# Fitting a nanobody to a Clostridium YopX family protein

The site on this YopX family protein from Clostridium posed a problem of mixed chemistry. Aromatic rings and isoleucines lay close to lysines and glutamates, so a binder had to cover greasy surface while accommodating charges of both signs.

Target sequence: MKAKDFTLKVVNEIEDNNFEILNFKPYMSYESFIGCILGGAEILRPTGITDVGGDMIYENYIIEVEELIGDKRKYKCIVQYNDSKARFEAKEIRKDMKYIHVFEILNSLCKLKIIGNIYQNPKLLK

Starting nanobody: EVQLLESGGGLVQPGGSLRLSCAASGRTSSIKNVGWFRQAPGKGREFVATIRKIDGSTYYGDSVKGRFTISRDNSKNTAYLQMNSLRAEDTAVYYCAAAGRYLVYEDDPEEYAYWGQGTQVTVSS

Backbone model:
């Protein structure tokens, strides 16, 4: 990833649970960025992995996973960073059990498609 | 750092009602889920209810569904557990818990990083 292509995602609450995701690049002015951070805005970490459409997958994105071999299951995951293990994880959105994937391994075995994020699409977690 | 303080526990008769409060202080903007767990004597910790900050959605344990209601006042950083139609088996220490990230497995106590000291609820005639 070249520095000019690096984009931070900042979650901005416009009004009453209405969110937008702002793009900040390293070469832009930091005054607006610092203002957002001091206001308590969340920063989403890029995973460094793109979906099938070429879009960068970020922290708290919701993805559809399609397994390429075996049962060829299709399911939804939320992508989150595990600070204690210093890695991204994909947590299956399901009610019957916990199933947590190491994101890098999941990407090597499956097709990934961004279908939303928790801020704009919270109903996908149900 | 987030601190949680429960209040509103006490003695109540069967069929009665009680409202628990959980006041959050510290870095409250980091809180993404607030929930309640309970522990009766000699038993493990049981999930009661949780509320998600981002959309206000709620989830309840099977034993309390229909009788308990969780709510949140974002302006006061306070969550409430309204407990109706109380039964003897609801007797427990009730703990408020909070998570600093959005949860998928909302009924798992290991997902919650912050815990209150607990408040006793006793349902007895």
């Amino acid at each position: 990833m070249k520095a000019k292509d690096f984009t931070l995602k900042v979650v901005n609450e416009i009004e009453d649970n209405n969110f937008e995701i702002l793009n900040f690049k390293p070469y832009m002015s930091y005054e607006s960025f610092i203002g957002c951070i001091l206001g308590g805005a969340e920063i989403l970490r890029p995973t460094g992995i793109t979906d099938v459409g070429g879009d960068m997958i970020y922290e708290n994105y919701i993805i559809e996973v399609e397994e390429l071999i075996g049962d060829k299951r299709k399911y939804k995951c939320i992508v989150q960073y595990n600070d204690s293990k210093a890695r991204f994880e994909a947590k299956e959105i399901r009610k019957d059990m916990k199933y947590i994937h190491v994101f890098e391994i999941l990407n090597s075995l499956c097709k990934l498609k961004i279908i939303g994020n928790i801020y704009q699409n919270p109903k996908l977690l149900k | 750092e987030v601190q949680l303080l429960e209040s509103g526990g006490g003695l109540v008769q069967p069929g009665g009602s009680l409202r628990l409060s959980c006041a959050a202080s510290g870095r409250t903007s980091s809180i993404k889920n607030v929930g309640w767990f309970r522990q009766a004597p000699g038993k493990g910790r049981e999930f009661v209810a949780t509320i998600r900050k981002i959309d206000g959605s709620t989830y309840y344990g099977d034993s309390v569904k229909g009788r308990f209601t969780i709510s949140r006042d974002n302006s006061k950083n306070t969550a409430y557990l309204q407990m109706n139609s109380l039964r003897a088996e609801d007797t427990a220490v009730y703990y408020c818990a909070a998570a600093g990230r959005y949860l998928v497995y909302e009924d798992d106590p290991e997902e919650y990083a912050y815990w209150g000291q607990g408040t006793q609820v006793t349902v007895s005639s």

Each chain is numbered sequentially, without an antibody numbering scheme. All structures and binding effects were computed, and none was measured. Each mutant was made from the best design so far, the incumbent, and compared with it.

## CDR3 and the target's lysines

The first mutation, Y105D, was predicted to weaken binding greatly. The nanobody's Tyr105 had rested against target Lys91, Lys98 and Ile100 and hydrogen-bonded to the backbone of Glu92 and Tyr99. Aspartate gave no reliable pose, suggesting that a negative charge near the lysines could not replace the ring's bulk and reach.

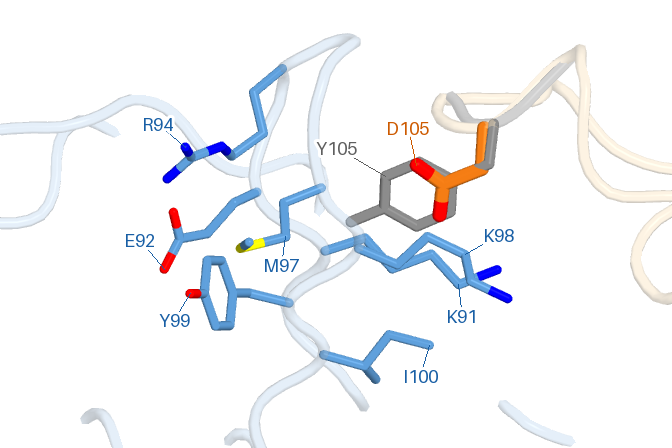
Y105D near target Lys91, Lys98 and Ile100, with the old side chain gray, the new one orange and target residues blue. The close-ups each come from a single predicted structure, whose polar contacts are dashed; some don't hold up in repeat predictions, and the text doesn't count them.

## CDR2 and the hydrophobic patches

D55Y raised predicted affinity and became the incumbent. Asp55 had touched only target Pro122, whereas tyrosine also lay against Asn17, Phe19 and Tyr119 and hydrogen-bonded to the backbone of Asn17 and Tyr119. Its own backbone bonded to Asn17 too. Elsewhere, the nanobody's Tyr102 gained contact with target Glu42, Lys32 lost its salt bridge to that glutamate, and Arg52 left target Leu125. The broader coverage apparently outweighed those losses.

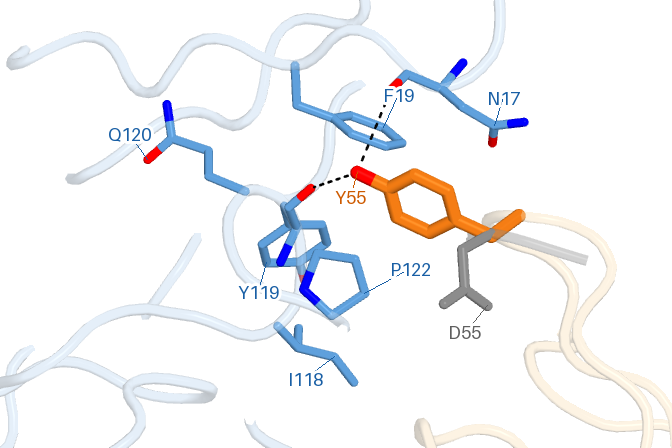
D55Y among target Asn17, Phe19, Tyr119 and Pro122.

Next door, I54R was expected to be a far weaker binder. Ile54 had nestled against target Phe19, Ile118 and Tyr119, and with arginine the complex could not be modelled with confidence. A long, charged side chain probably suited this greasy patch poorly.

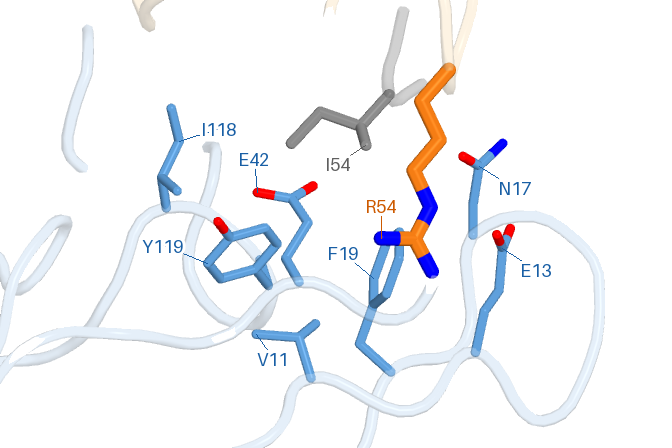
I54R, laid onto the earlier design's pose, near target Phe19, Ile118 and Tyr119.

In CDR3, V104I outperformed the incumbent in silico and was carried forward. Valine had touched target Ile78 and Ile93, while isoleucine touched only Ile78. An extra carbon could plausibly improve a hydrophobic fit, but the contacts did not explain the gain.

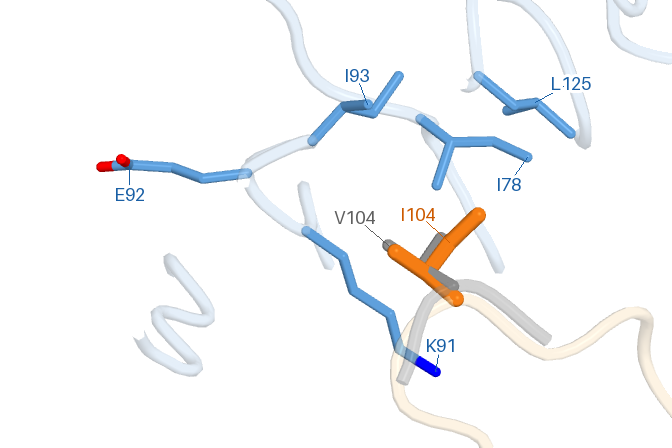
V104I beside target Ile78 and Ile93.

Back in CDR2, predicted affinity was much lower with I54V. Valine kept the hydrophobic character of the isoleucine that had met target Phe19, Ile118 and Tyr119, yet yielded no dependable pose. Together with the arginine result, this suggested that the patch selected for size and shape as well as greasiness.

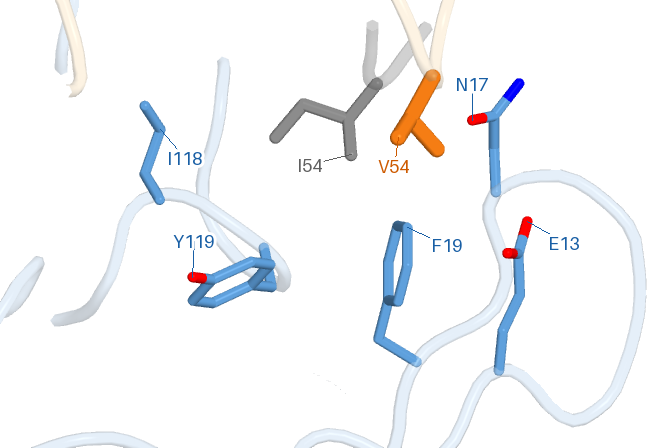
I54V, laid onto the earlier design's pose, near target Phe19, Ile118 and Tyr119.

## CDR3 around the target's Gln80 and Lys98

R101N was predicted to strengthen binding and joined D55Y and V104I in the incumbent. Arg101 had hydrogen-bonded to the backbone of target Tyr81, but it also held a positive charge close to target Lys91. Neutral asparagine kept the bond and settled against target Gln80, so relief from repulsion was a likely contributor.

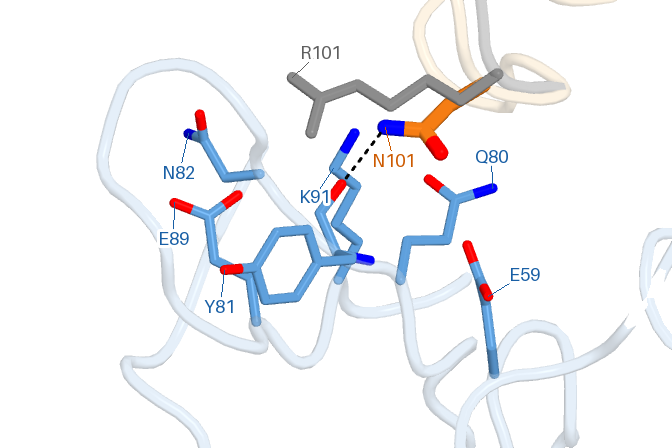
R101N near target Gln80, Tyr81 and Lys91.

Y102F underperformed badly in silico. The nanobody's Tyr102 had hydrogen-bonded to target Glu42 and pressed against Glu42, Ile118 and Tyr119, while its backbone bonded to Gln80. Phenylalanine retained the Gln80 bond and the Ile118 contact but exchanged Glu42 and Tyr119 for Ile78 and Leu125. The hydroxyl had probably anchored the ring by bonding to the glutamate.

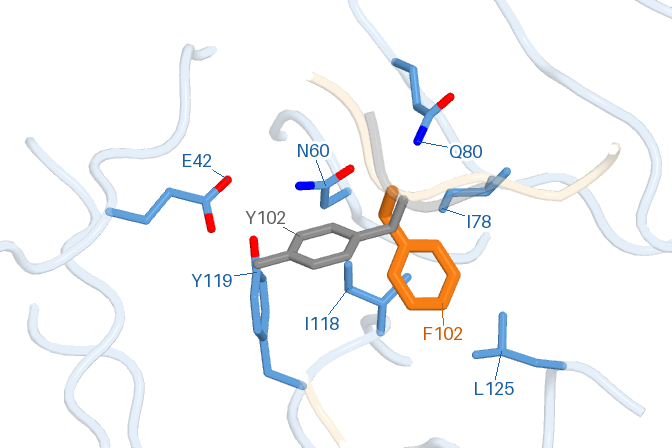
Y102F among target Glu42, Ile78, Ile118, Tyr119 and Leu125.

With Y105R, predicted affinity was lower. Arginine still touched target Lys98, but it traded the tyrosine's other contacts for hydrogen bonds to the backbone of Arg94, Lys95 and Met97. The nanobody's Asp108 also stopped packing against Lys98. New bonds in this positively charged neighborhood seemed a poor substitute for a well-seated ring.

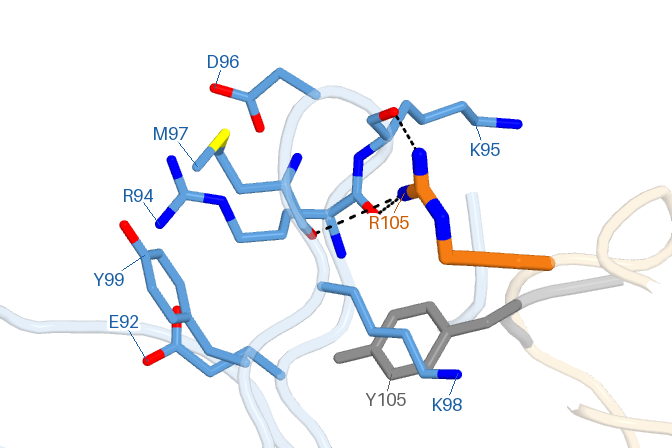
Y105R near target Arg94, Lys95, Met97 and Lys98.

Y102D was predicted to weaken binding sharply, and no trustworthy pose emerged. Aspartate removed the ring that had covered target Ile118 and Tyr119, and may also have brought a negative charge too near Glu42.

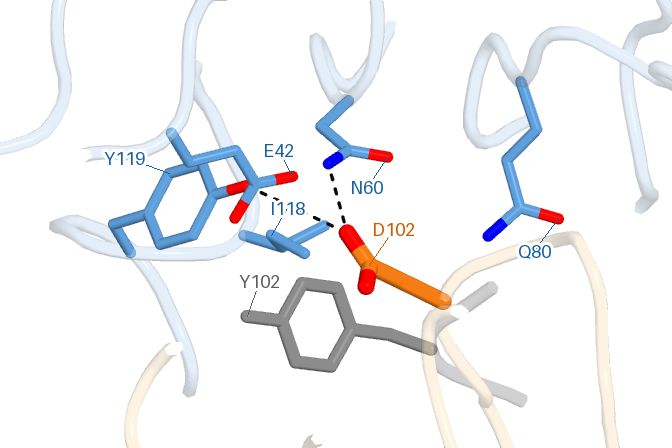
Y102D near target Glu42, Ile118 and Tyr119.

## The surface around the target's Tyr119

Restoring the original aspartate with Y55D gave a mutant expected to be a much weaker binder. It only grazed target Asn17 and Pro122, giving up Phe19 and the hydrogen bonds to Asn17 and Tyr119. The salt bridge from the nanobody's Lys32 to target Glu42 returned, but evidently did not compensate.

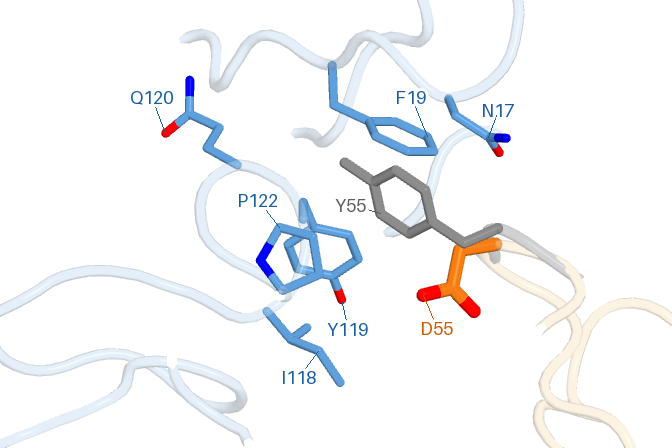
Y55D near target Asn17, Phe19, Tyr119 and Pro122.

Predicted affinity also fell steeply with Y102S, which left the binding pose uncertain. Serine offered a hydroxyl, but presumably could neither reach target Glu42 nor cover Ile118 and Tyr119. Taken together, the substitutions at this position pointed to a need for both ring and hydroxyl.

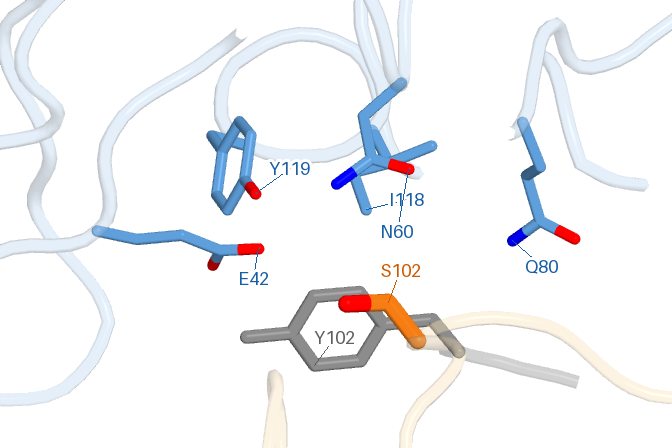
Y102S near target Glu42, Ile118 and Tyr119.

## The flanks of the interface

Y105D, now made in the current incumbent, underperformed in silico, though by less than before. This time there was a pose to inspect: aspartate merely brushed target Lys95, and the tyrosine's contacts were gone. The nanobody's Glu106 moved against target Lys98, but Asp108 lost its packing there, and Ile104 lost the contacts it had by then made with target Lys91 and Ile93. The ring therefore seemed to help position its neighbors.

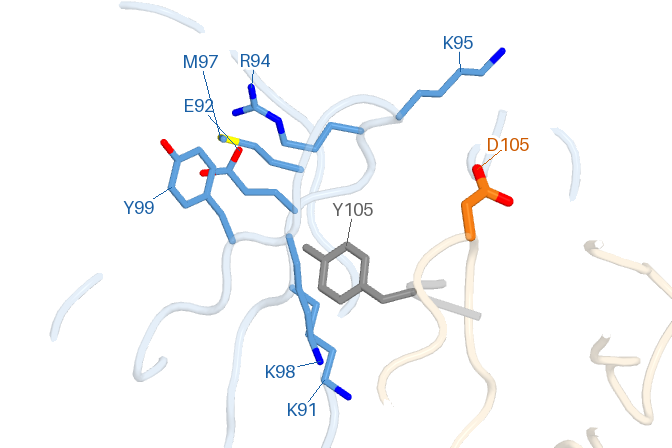
Y105D near target Lys91, Lys95 and Lys98.

On the CDR2 side, Y55A was predicted to weaken binding considerably. Alanine preserved the bond from its backbone to target Asn17 but lost the ring's packing on Asn17, Phe19 and Pro122 and the bond to Tyr119. The nanobody's Asp108 again lost packing on target Lys98. Because uncharged alanine also fared poorly, tyrosine's advantage over aspartate probably went beyond removing a charge.

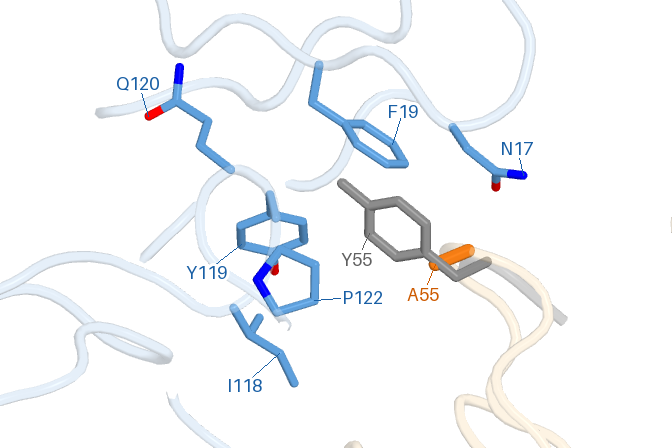
Y55A near target Asn17, Phe19, Tyr119 and Pro122.

K32N, in CDR1, was expected to be a far weaker binder. Lys32 had only leaned on target Glu42 in the incumbent, yet asparagine gave no convincing pose. Lysine's length or positive charge may have mattered, though so modest a contact did not account for the size of the drop.

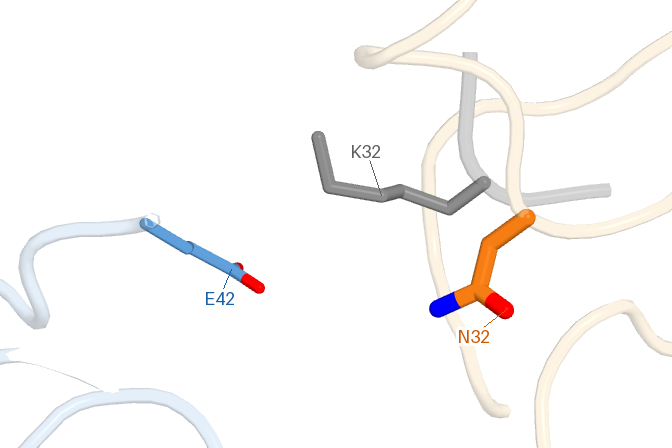
K32N beside target Glu42.

With E111Q, predicted affinity was much lower. The nanobody's Glu111 had formed a salt bridge with target Lys91, which the similarly sized but neutral glutamine hardly reached. Ile104 also lost contact with target Ile93, while Lys32 regained its salt bridge to target Glu42. The negative charge was probably what had secured this end of CDR3.

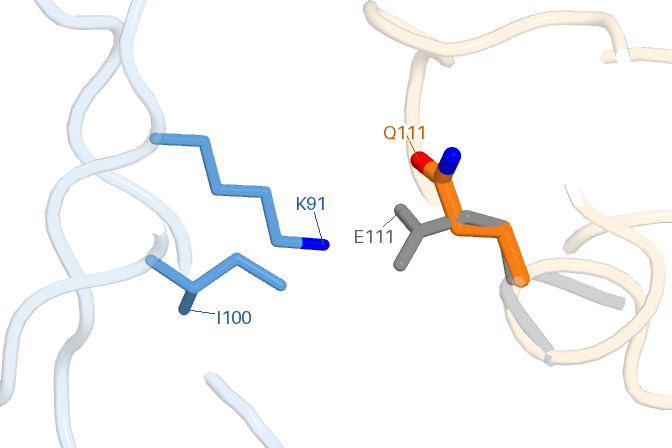
E111Q near target Lys91 and Ile100.

## The assembled interface

The best design carried D55Y, V104I and R101N. It was expected to be a far stronger binder than the starting nanobody, and its interface was modelled with confidence.

Final sequence: EVQLLESGGGLVQPGGSLRLSCAASGRTSSIKNVGWFRQAPGKGREFVATIRKIYGSTYYGDSVKGRFTISRDNSKNTAYLQMNSLRAEDTAVYYCAAAGNYLIYEDDPEEYAYWGQGTQVTVSS

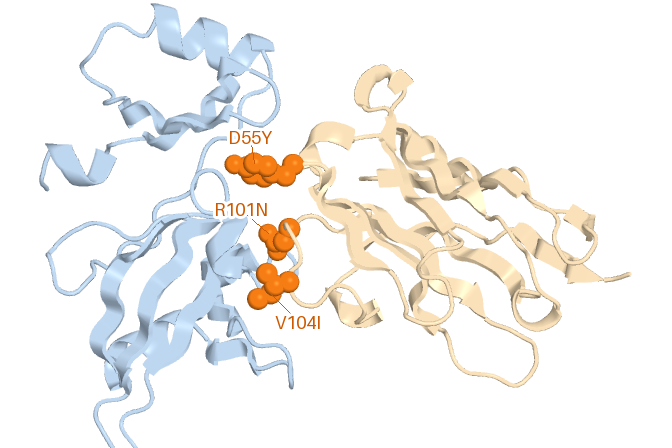
The whole final complex, with the target pale blue, the nanobody pale orange and the side chains that differ from the start as orange spheres.

## What this target wants

The predictions favored three nanobody tyrosines, each combining packing with hydrogen bonding: Tyr55 over target Asn17, Phe19 and Pro122; Tyr102 between target Glu42, Ile118 and Tyr119; and Tyr105 against target Lys91, Lys98 and Ile100. They also preferred isoleucine to valine at both 54, facing target Phe19, Ile118 and Tyr119, and 104, facing target Ile78.

Around these, the favored pattern was a lysine at 32 near target Glu42, a neutral asparagine at 101 and a glutamate at 111 paired with target Lys91. The nanobody's Asp108 formed a salt bridge with target Lys98, but was never mutated. The predictions argued against arginine at 54, 101 or 105, against removing the hydroxyl at 102, and against swapping any of the three rings for a small or acidic side chain, even with target lysines close by.